Side-chain swaps in a minibinder against a peptidase domain

The target was a peptidase S24/S26A/S26B/S26C domain-containing protein from the Microgenomates group: MFLSLLKVKGHSMEPMMKNGSFFMASSIPFWFAEPKKGDVILFGAEGKNIVKKIVKIQNRKYFIEGENRLDSKRFAPIGKKDIAGKIIFKF

The starting design was a 92-residue minibinder: EKIAQWDWNAEMEELFEEFAEFLRPKIKPLREYFKKKGRDGDEYSMADLREAMAAQNPNAGEYLDLFDQAGDDEIDFEELRASLLKLKKDNQ

Modelled complex:
């Protein structure tokens, strides 16, 4: 994903990203630096684009969590190849 | 090709922020354009943005050059940087 404008669907990233708001995602920042703790990233799972924050990196695995305690599905740690891009702007 | 300099990474972050600010006022017109065509959706590619911008302003050609490169596997770093700097200059 070079650069895309996407709409948030769901509540797992609230209050940081509200359902129905737009954001911009890109793989370009990861050409210059490895993903790090605190990055909000886009990855593919279950045929959907999913947004989560990297909370821990261990053994080349990225542990991810949503921002909303009330609506957070847990995902297994992901590899770098699963990361489609970084959220670079929210509108 | 890989860039290891932190100053360069900060510059790229600024350039992407400027691009996002360029897009901000266009999101509402873009959605209205695609709704009229029955194509309202949750993701807009660079090709979608190019289509909508060209329909509104024929002089958007310079920005279309950046969007034309978005699908190329061989876009190089210097071309990307130059395109983002041009966009920043033209929107100041």
């Amino acid at each position: 994903m070079f650069l895309s404008l996407l709409k948030v669907k769901g509540h797992s990233m609230e209050p940081m990203m509200k359902n129905g708001s737009f954001f911009m995602a890109s793989s370009i920042p990861f050409w210059f630096a490895e993903p790090k703790k605190g990055d909000v990233i886009l990855f593919g799972a279950e045929g959907k684009n999913i947004v989560k924050k990297i909370v821990k990196i261990q053994n080349r695995k990225y542990f991810i969590e949503g921002e909303n305690r009330l609506d957070s599905k847990r995902f297994a740690p992901i590899g770098k190849k699963d990361i489609a891009g970084k959220i670079i702007f929210k509108f | 090709e890989k860039i290891a300099q932190w100053d360069w990474n900060a510059e790229m972050e600024e350039l992407f922020e400027e691009f996002a600010e360029f897009l901000r006022p266009k999101i509402k017109p873009l959605r209205e354009y695609f709704k009229k065509k029955g194509r309202d959706g949750d993701e807009y590619s660079m090709a979608d943005l190019r289509e909508a911008m060209a329909a509104q302003n024929p002089n958007a050609g310079e920005y279309l050059d950046l969007f034309d490169q978005a699908g190329d596997d061989e876009i190089d770093f210097e071309e990307l940087r130059a395109s983002l700097l041009k966009l920043k200059k033209d929107n100041q």

The site was largely hydrophobic, built from target strand residues L3, L5, F22, M24, I88 and F89, along with F2, I28, F32 and F91. Target K7 and K9 added positive charge. The binder laid its first helix across the hydrophobic surface, while its loop residues D42 and Y44 made backbone hydrogen bonds to target K7 and L5.

All structures and binding outcomes here were computed, and none was measured. Each candidate was compared with the reference, the best design up to that point, and its swaps were kept only if it came out ahead.

The first candidate was R24Y + E43L. Binder R24, in the first helix, lay against target F89 and F91, while loop residue E43 hydrogen-bonded to target S4 and touched L6. The pair came out behind in the prediction. The binder could not be placed reliably, so there were no new contacts to read, and neither swap could be blamed alone.

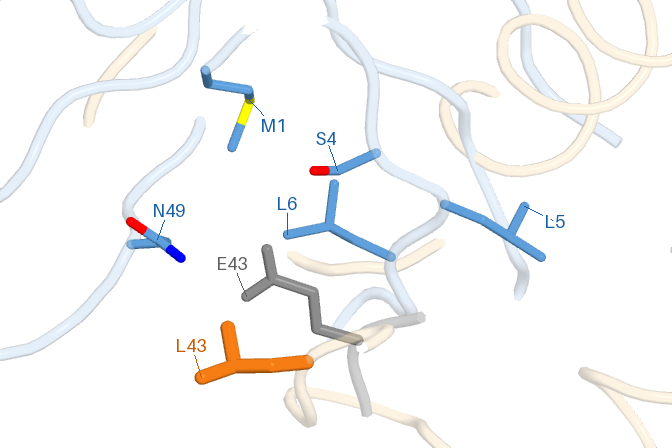
E43L laid onto the reference pose near target M1, S4, L5, L6 and N49, with the old side chain gray, the new one orange and target residues blue. Each close-up shows one of several predicted models, with close polar atoms joined by dashes; the discussion ignores those that don't recur across predictions.

Next came E21Q + L23F + F77Y. Binder L23 rested on target F91, E21 grazed target F89, and F77, in the fourth helix, had no steady partner. Predicted affinity fell, and the binding geometry became uncertain. A ring at position 23 may have crowded target F91, though the other swaps could also have contributed.

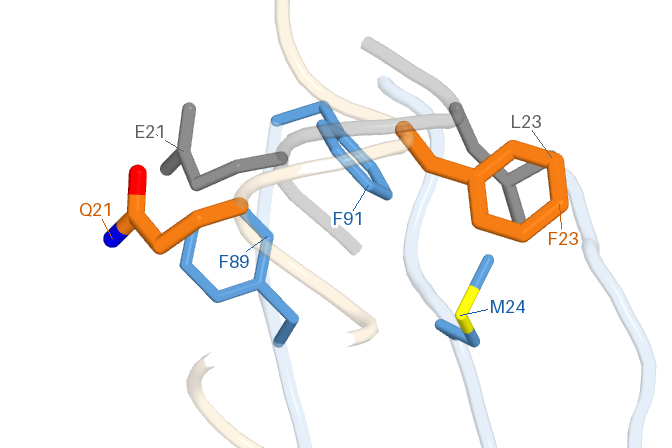
L23F and E21Q beside target M24, F89 and F91.

K2D + D42A + I75S changed three loop positions. Binder D42 formed salt bridges with target K7 and K9, I75 touched target F2, and K2 made no lasting contact. Together the swaps were predicted to be harmless, and the reference stayed. A42 lost the salt bridges but kept the backbone hydrogen bond. S75 let go of target F2, while binder Q69 reached it and F77 met target I28. Either the lost contacts mattered little or the new ones compensated.

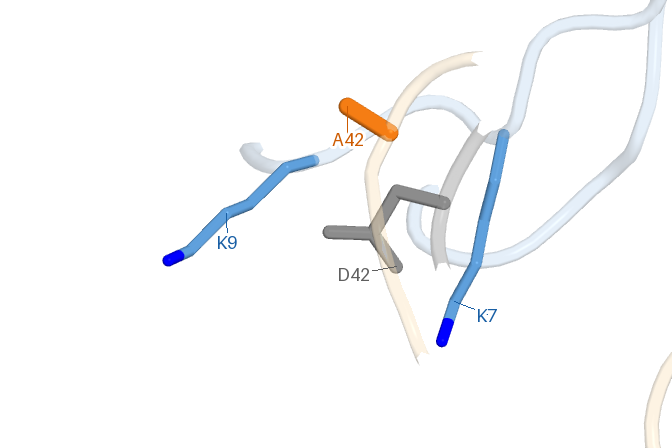
D42A with target K7 and K9.

In F19Y + L23S + D42F, the outgoing F19 sat on target L3 and M24, L23 on target F91, and D42 against target K7 and K9. This combination was predicted to be harmful and gave no dependable model of the complex. Hydroxyl groups on a hydrophobic helix face were a plausible cause, as was a bulky ring in the loop.

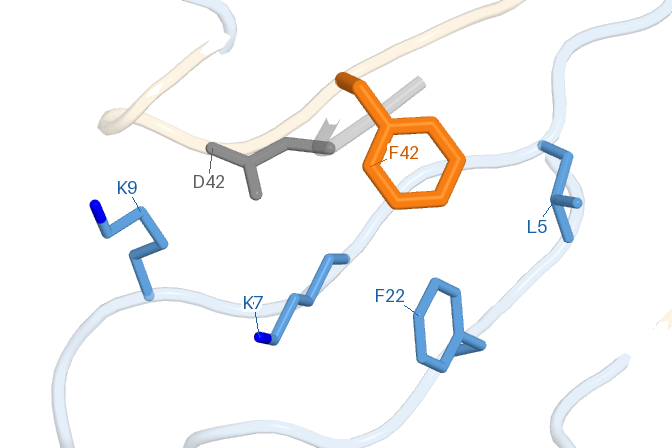
D42F among target L5, K7, K9 and F22.

W8F + F19L shrank two aromatic side chains: binder W8, which reached from a loop to target F32, and F19, which covered target L3 and M24. The candidate came out behind in the prediction, with its placement unresolved. The smaller residues may have filled these patches less well, but their effects could not be separated.

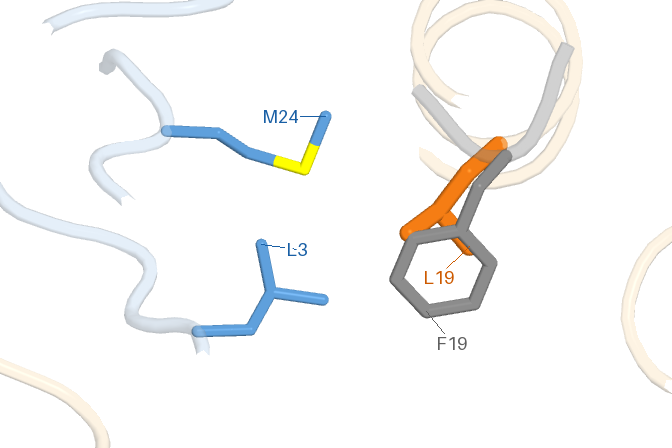
F19L next to target L3 and M24.

M12D + M46W replaced two methionines. Binder M12, in the first helix, had no regular target contact, and M46, in the second, touched target L3. Predicted affinity dropped. With no trustworthy structure, crowding by the tryptophan and a poorly tolerated aspartate in a helix both remained guesses.

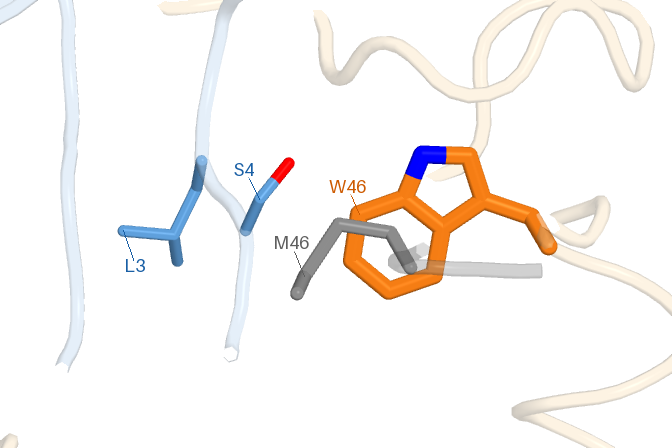
M46W laid onto the reference pose, with target L3 and S4.

L23E altered only the binder leucine that leaned on target F91. The swap was predicted to be harmful, and no clear binding mode emerged. Burying a carboxylate against a phenyl ring is costly, but the earlier candidates carrying phenylalanine or serine here had also lost. Taken together, they suggested a need for both hydrophobicity and a leucine-like shape.

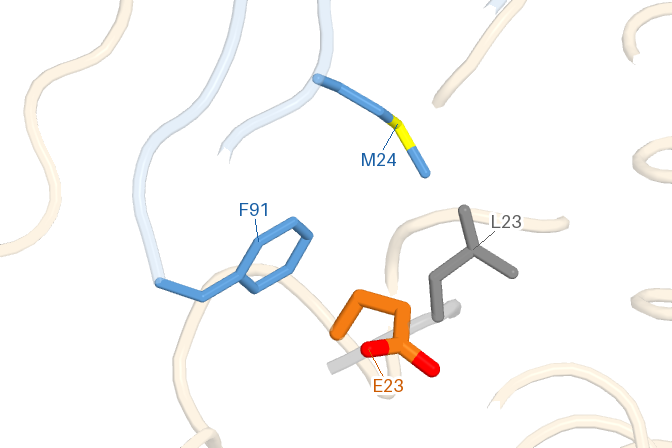
L23E with target M24 and F91.

E13N + E17R removed two negative charges from the first helix, where E13 brushed target K86 and E17 lay on target F89. The prediction was essentially unchanged, so neither was kept. N13 had no steady partner, while R17 still lay on F89. That contact probably relied on the hydrocarbon stem that glutamate and arginine share.

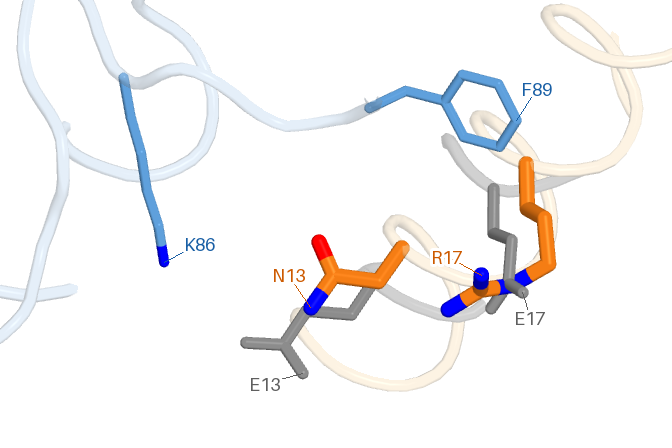
E17R and E13N near target K86 and F89.

D42M returned to the binder aspartate that paired with target K7 and K9. Predicted affinity fell, and the binder's position was left in doubt. Lost salt bridges were the tempting explanation, yet the candidate with alanine had shed them at no net cost. Poor tolerance of a large hydrophobic side chain fitted the alanine, phenylalanine and methionine results better.

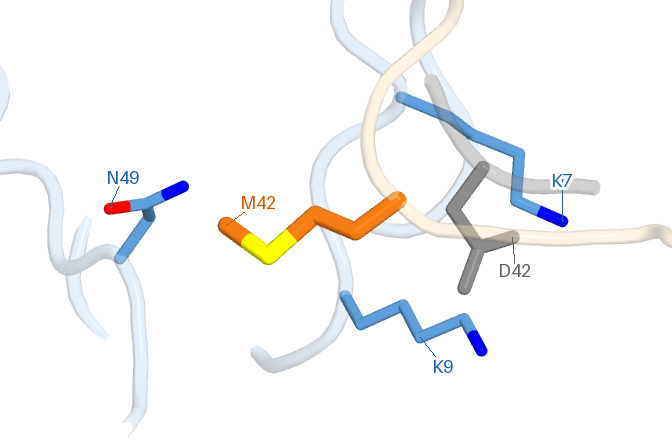
D42M beside target K7, K9 and N49.

E21R + Y44W followed. Binder E21 only skimmed target F89, whereas Y44 bonded to the backbone of target L5 and nestled against L5 and F22. The candidate drew level in the prediction and was set aside. W44 kept those contacts and added target K7, while R21 had no steady partner. The binder also shifted: its E1 and I3 engaged the target's C-terminal strand, while F16 left target I88 and R24 left target F89. Gains and losses may have cancelled.

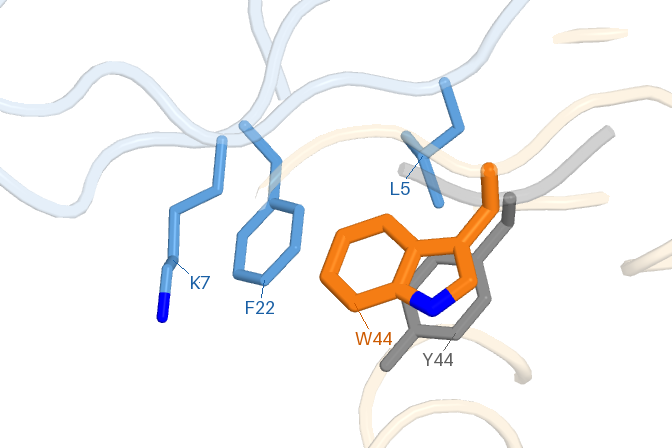
Y44W with target L5, K7 and F22.

R31I changed an arginine in the first helix that touched target F22 and sat close to the positive charge of target K7. Predicted affinity rose, and this candidate became the reference. I31 retained the F22 contact, so the likely benefit was relief of charge repulsion with hydrophobic packing preserved. Elsewhere, binder M46 gained target S4, Y44 lost target F22, and D42 lost its salt bridge to target K7, again suggesting that this bridge was dispensable.

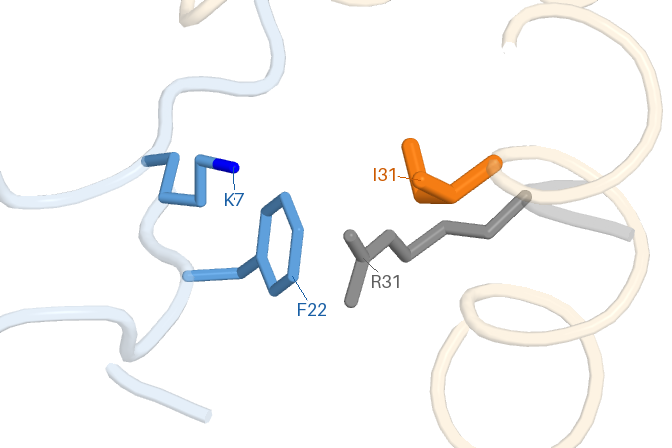
R31I near target K7 and F22.

Q5R + F16L + E43L was built on that design. Binder Q5, in a loop, had no stable contact, and F16, in the first helix, touched target L3, I28 and I88. E43 hydrogen-bonded to target S4 and N49 and touched L6. The candidate came out ahead in the prediction, and all three swaps were carried forward.

L43 settled among target M1, S4, L6, L42 and N49, L16 kept target L3 and I28, and R5 stayed free. Binder D42 also gained a hydrogen bond to target N49. Leucine plausibly suited the partly hydrophobic surroundings of position 43, but no candidate isolated it. Its earlier loss alongside R24Y showed how much the accompanying residues could matter.

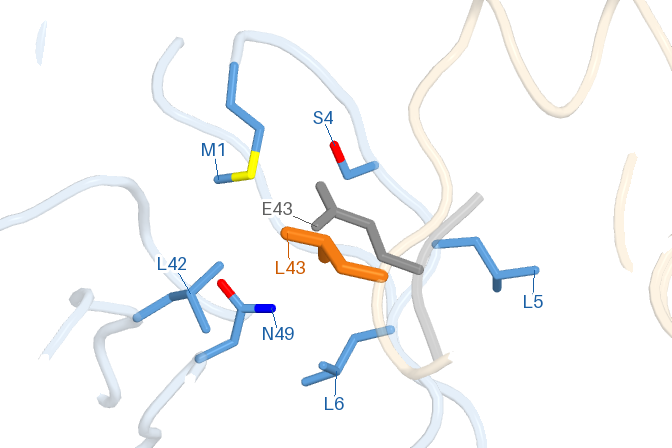
E43L among target M1, S4, L5, L6, L42 and N49.

D40Q neutralized a binder loop residue that made only glancing contact with target K7. It was predicted to be harmful. Q40 was just as marginal, and binder D42 lost its hydrogen bond to target N49, although some packing was gained elsewhere. The contacts did not clearly explain the result; attraction between aspartate and the nearby lysine may have mattered.

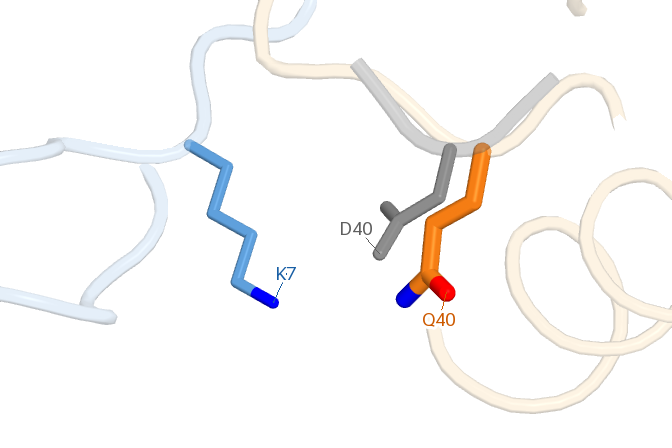
D40Q beside target K7.

I3L + A4V + R24V came next. In the current reference, binder loop residue I3 was tucked against target F23, I87, I88, F89 and K90. A4 had no steady partner, and R24 lay across target F89 and F91. Predicted affinity fell sharply. V24 still touched both rings, but binder L3 held none of the isoleucine's contacts. Release of that anchor was the likeliest cause, perhaps because leucine branches differently, though either valine could have contributed.

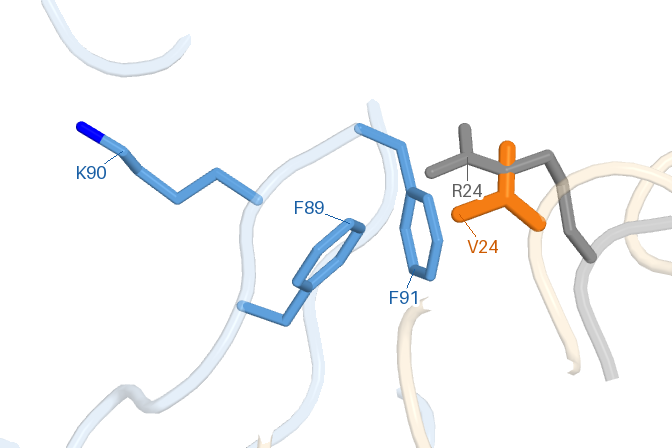
R24V with target F89, K90 and F91.

In E1H + E21K + G41P, the outgoing E1 touched target K90 and bonded to its backbone, E21 rested on target F89, and loop residue G41 skirted target K7 and K9. The set was predicted to be harmless but was not adopted. H1 and K21 lost their contacts, and P41 stayed peripheral. New hydrogen bonds, from binder R24 to the target K90 backbone and from the binder D40 backbone to target K9, may have made up the difference.

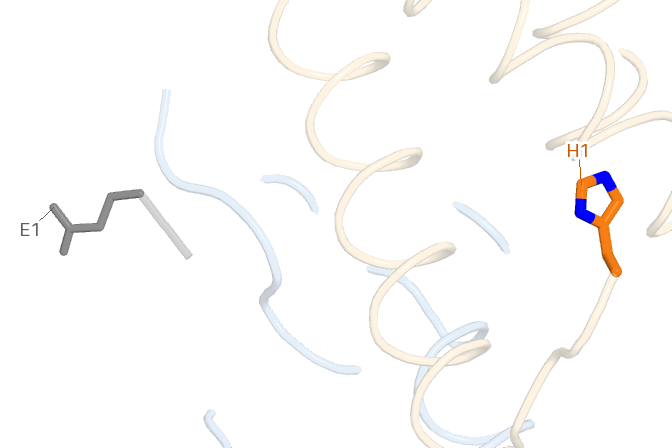
E1H, with the old binder laid onto the new pose and no target residue close enough to draw.

F19M + Y44F altered binder F19, seated on target L3 and M24, and Y44, paired with target L5. This candidate came out far behind in the prediction. F44 preserved both the backbone bond and the packing, whereas M19 lost target L3 and scarcely reached M24. That pointed to the missing ring at position 19, without excluding a role for the tyrosine hydroxyl.

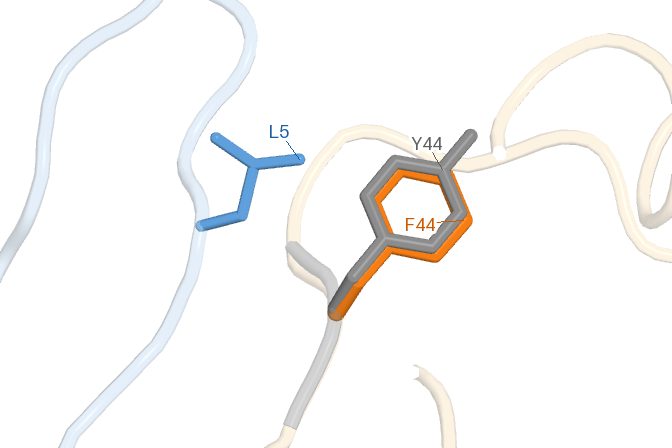
Y44F against target L5.

G41I + S45P flanked the binder segment that paired with the target strand. G41 lightly touched target K7 and K9, as S45 did target L3 and S4. The pair was predicted to be harmful. I41 made no steady contact and P45 remained marginal, which explained little. Both swaps restrict the backbone and might have strained the loop, although proline had been tolerated at position 41.

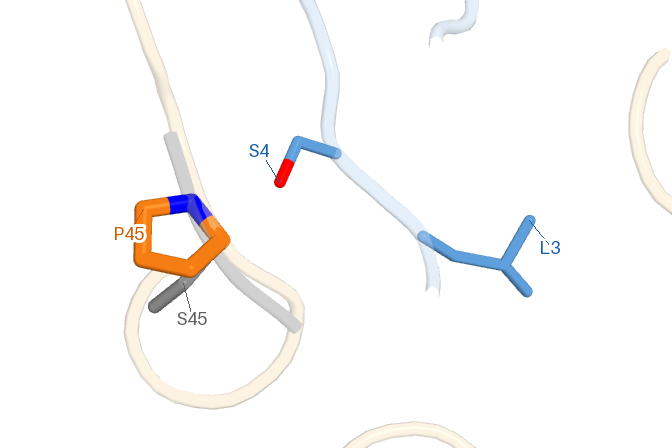
S45P near target L3 and S4.

A70L + F77K involved the third and fourth helices. Binder A70 had no steady contact in the reference, and F77 touched target F32. The swaps were predicted to be helpful, and both entered the reference. L70 reached target L3, K77 lay against target W31 and F32, and binder E1 gained a salt bridge to target K90. Leucine's longer reach may have filled a gap, and lysine's stem and charge can both suit aromatic rings, but neither swap could take sole credit.

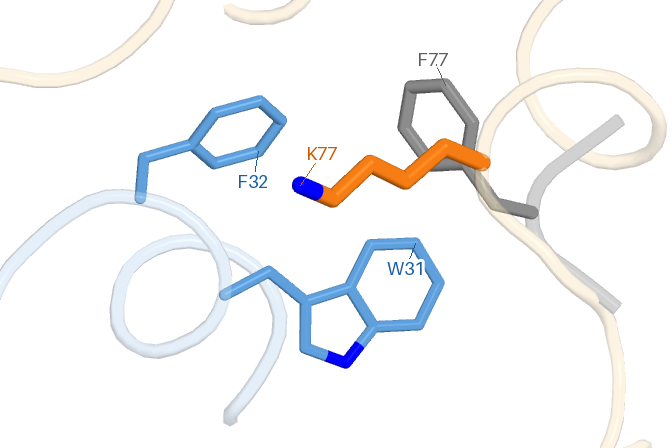
F77K beside target W31 and F32.

That candidate was the best overall, far ahead of the start in the prediction and with a confidently modelled interface. It carried Q5R + F16L + R31I + E43L + A70L + F77K: EKIARWDWNAEMEELLEEFAEFLRPKIKPLIEYFKKKGRDGDLYSMADLREAMAAQNPNAGEYLDLFDQLGDDEIDKEELRASLLKLKKDNQ

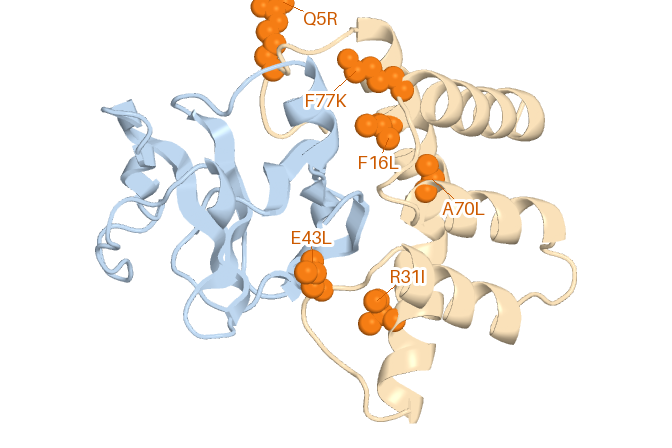
The whole final complex, with the target pale blue, the binder pale orange and side chains that differ from the start as orange spheres.

The predictions favored a hydrophobic face on the binder's first helix, with F19, A20, L23, I27 and I31 covering target L3, L5, F22, M24, F89 and F91. Single swaps supported leucine over glutamate at binder position 23 and isoleucine over arginine at 31. Combined swaps suggested keeping phenylalanine at 19 and isoleucine at 3, the latter against the target's C-terminal strand.

In the binder loop, the predictions favored backbone pairing from positions 42 and 44 to target K7 and L5, a small residue at 42, and aspartate at 40, which formed a salt bridge with target K7 in the final model. Leucines at 43 and 70 and lysine at 77 were favored as parts of combinations. The changes to avoid were positive charge at binder position 31, polar residues at 23, hydrophobic bulk at 42, and swaps that loosened the packing of I3 or F19.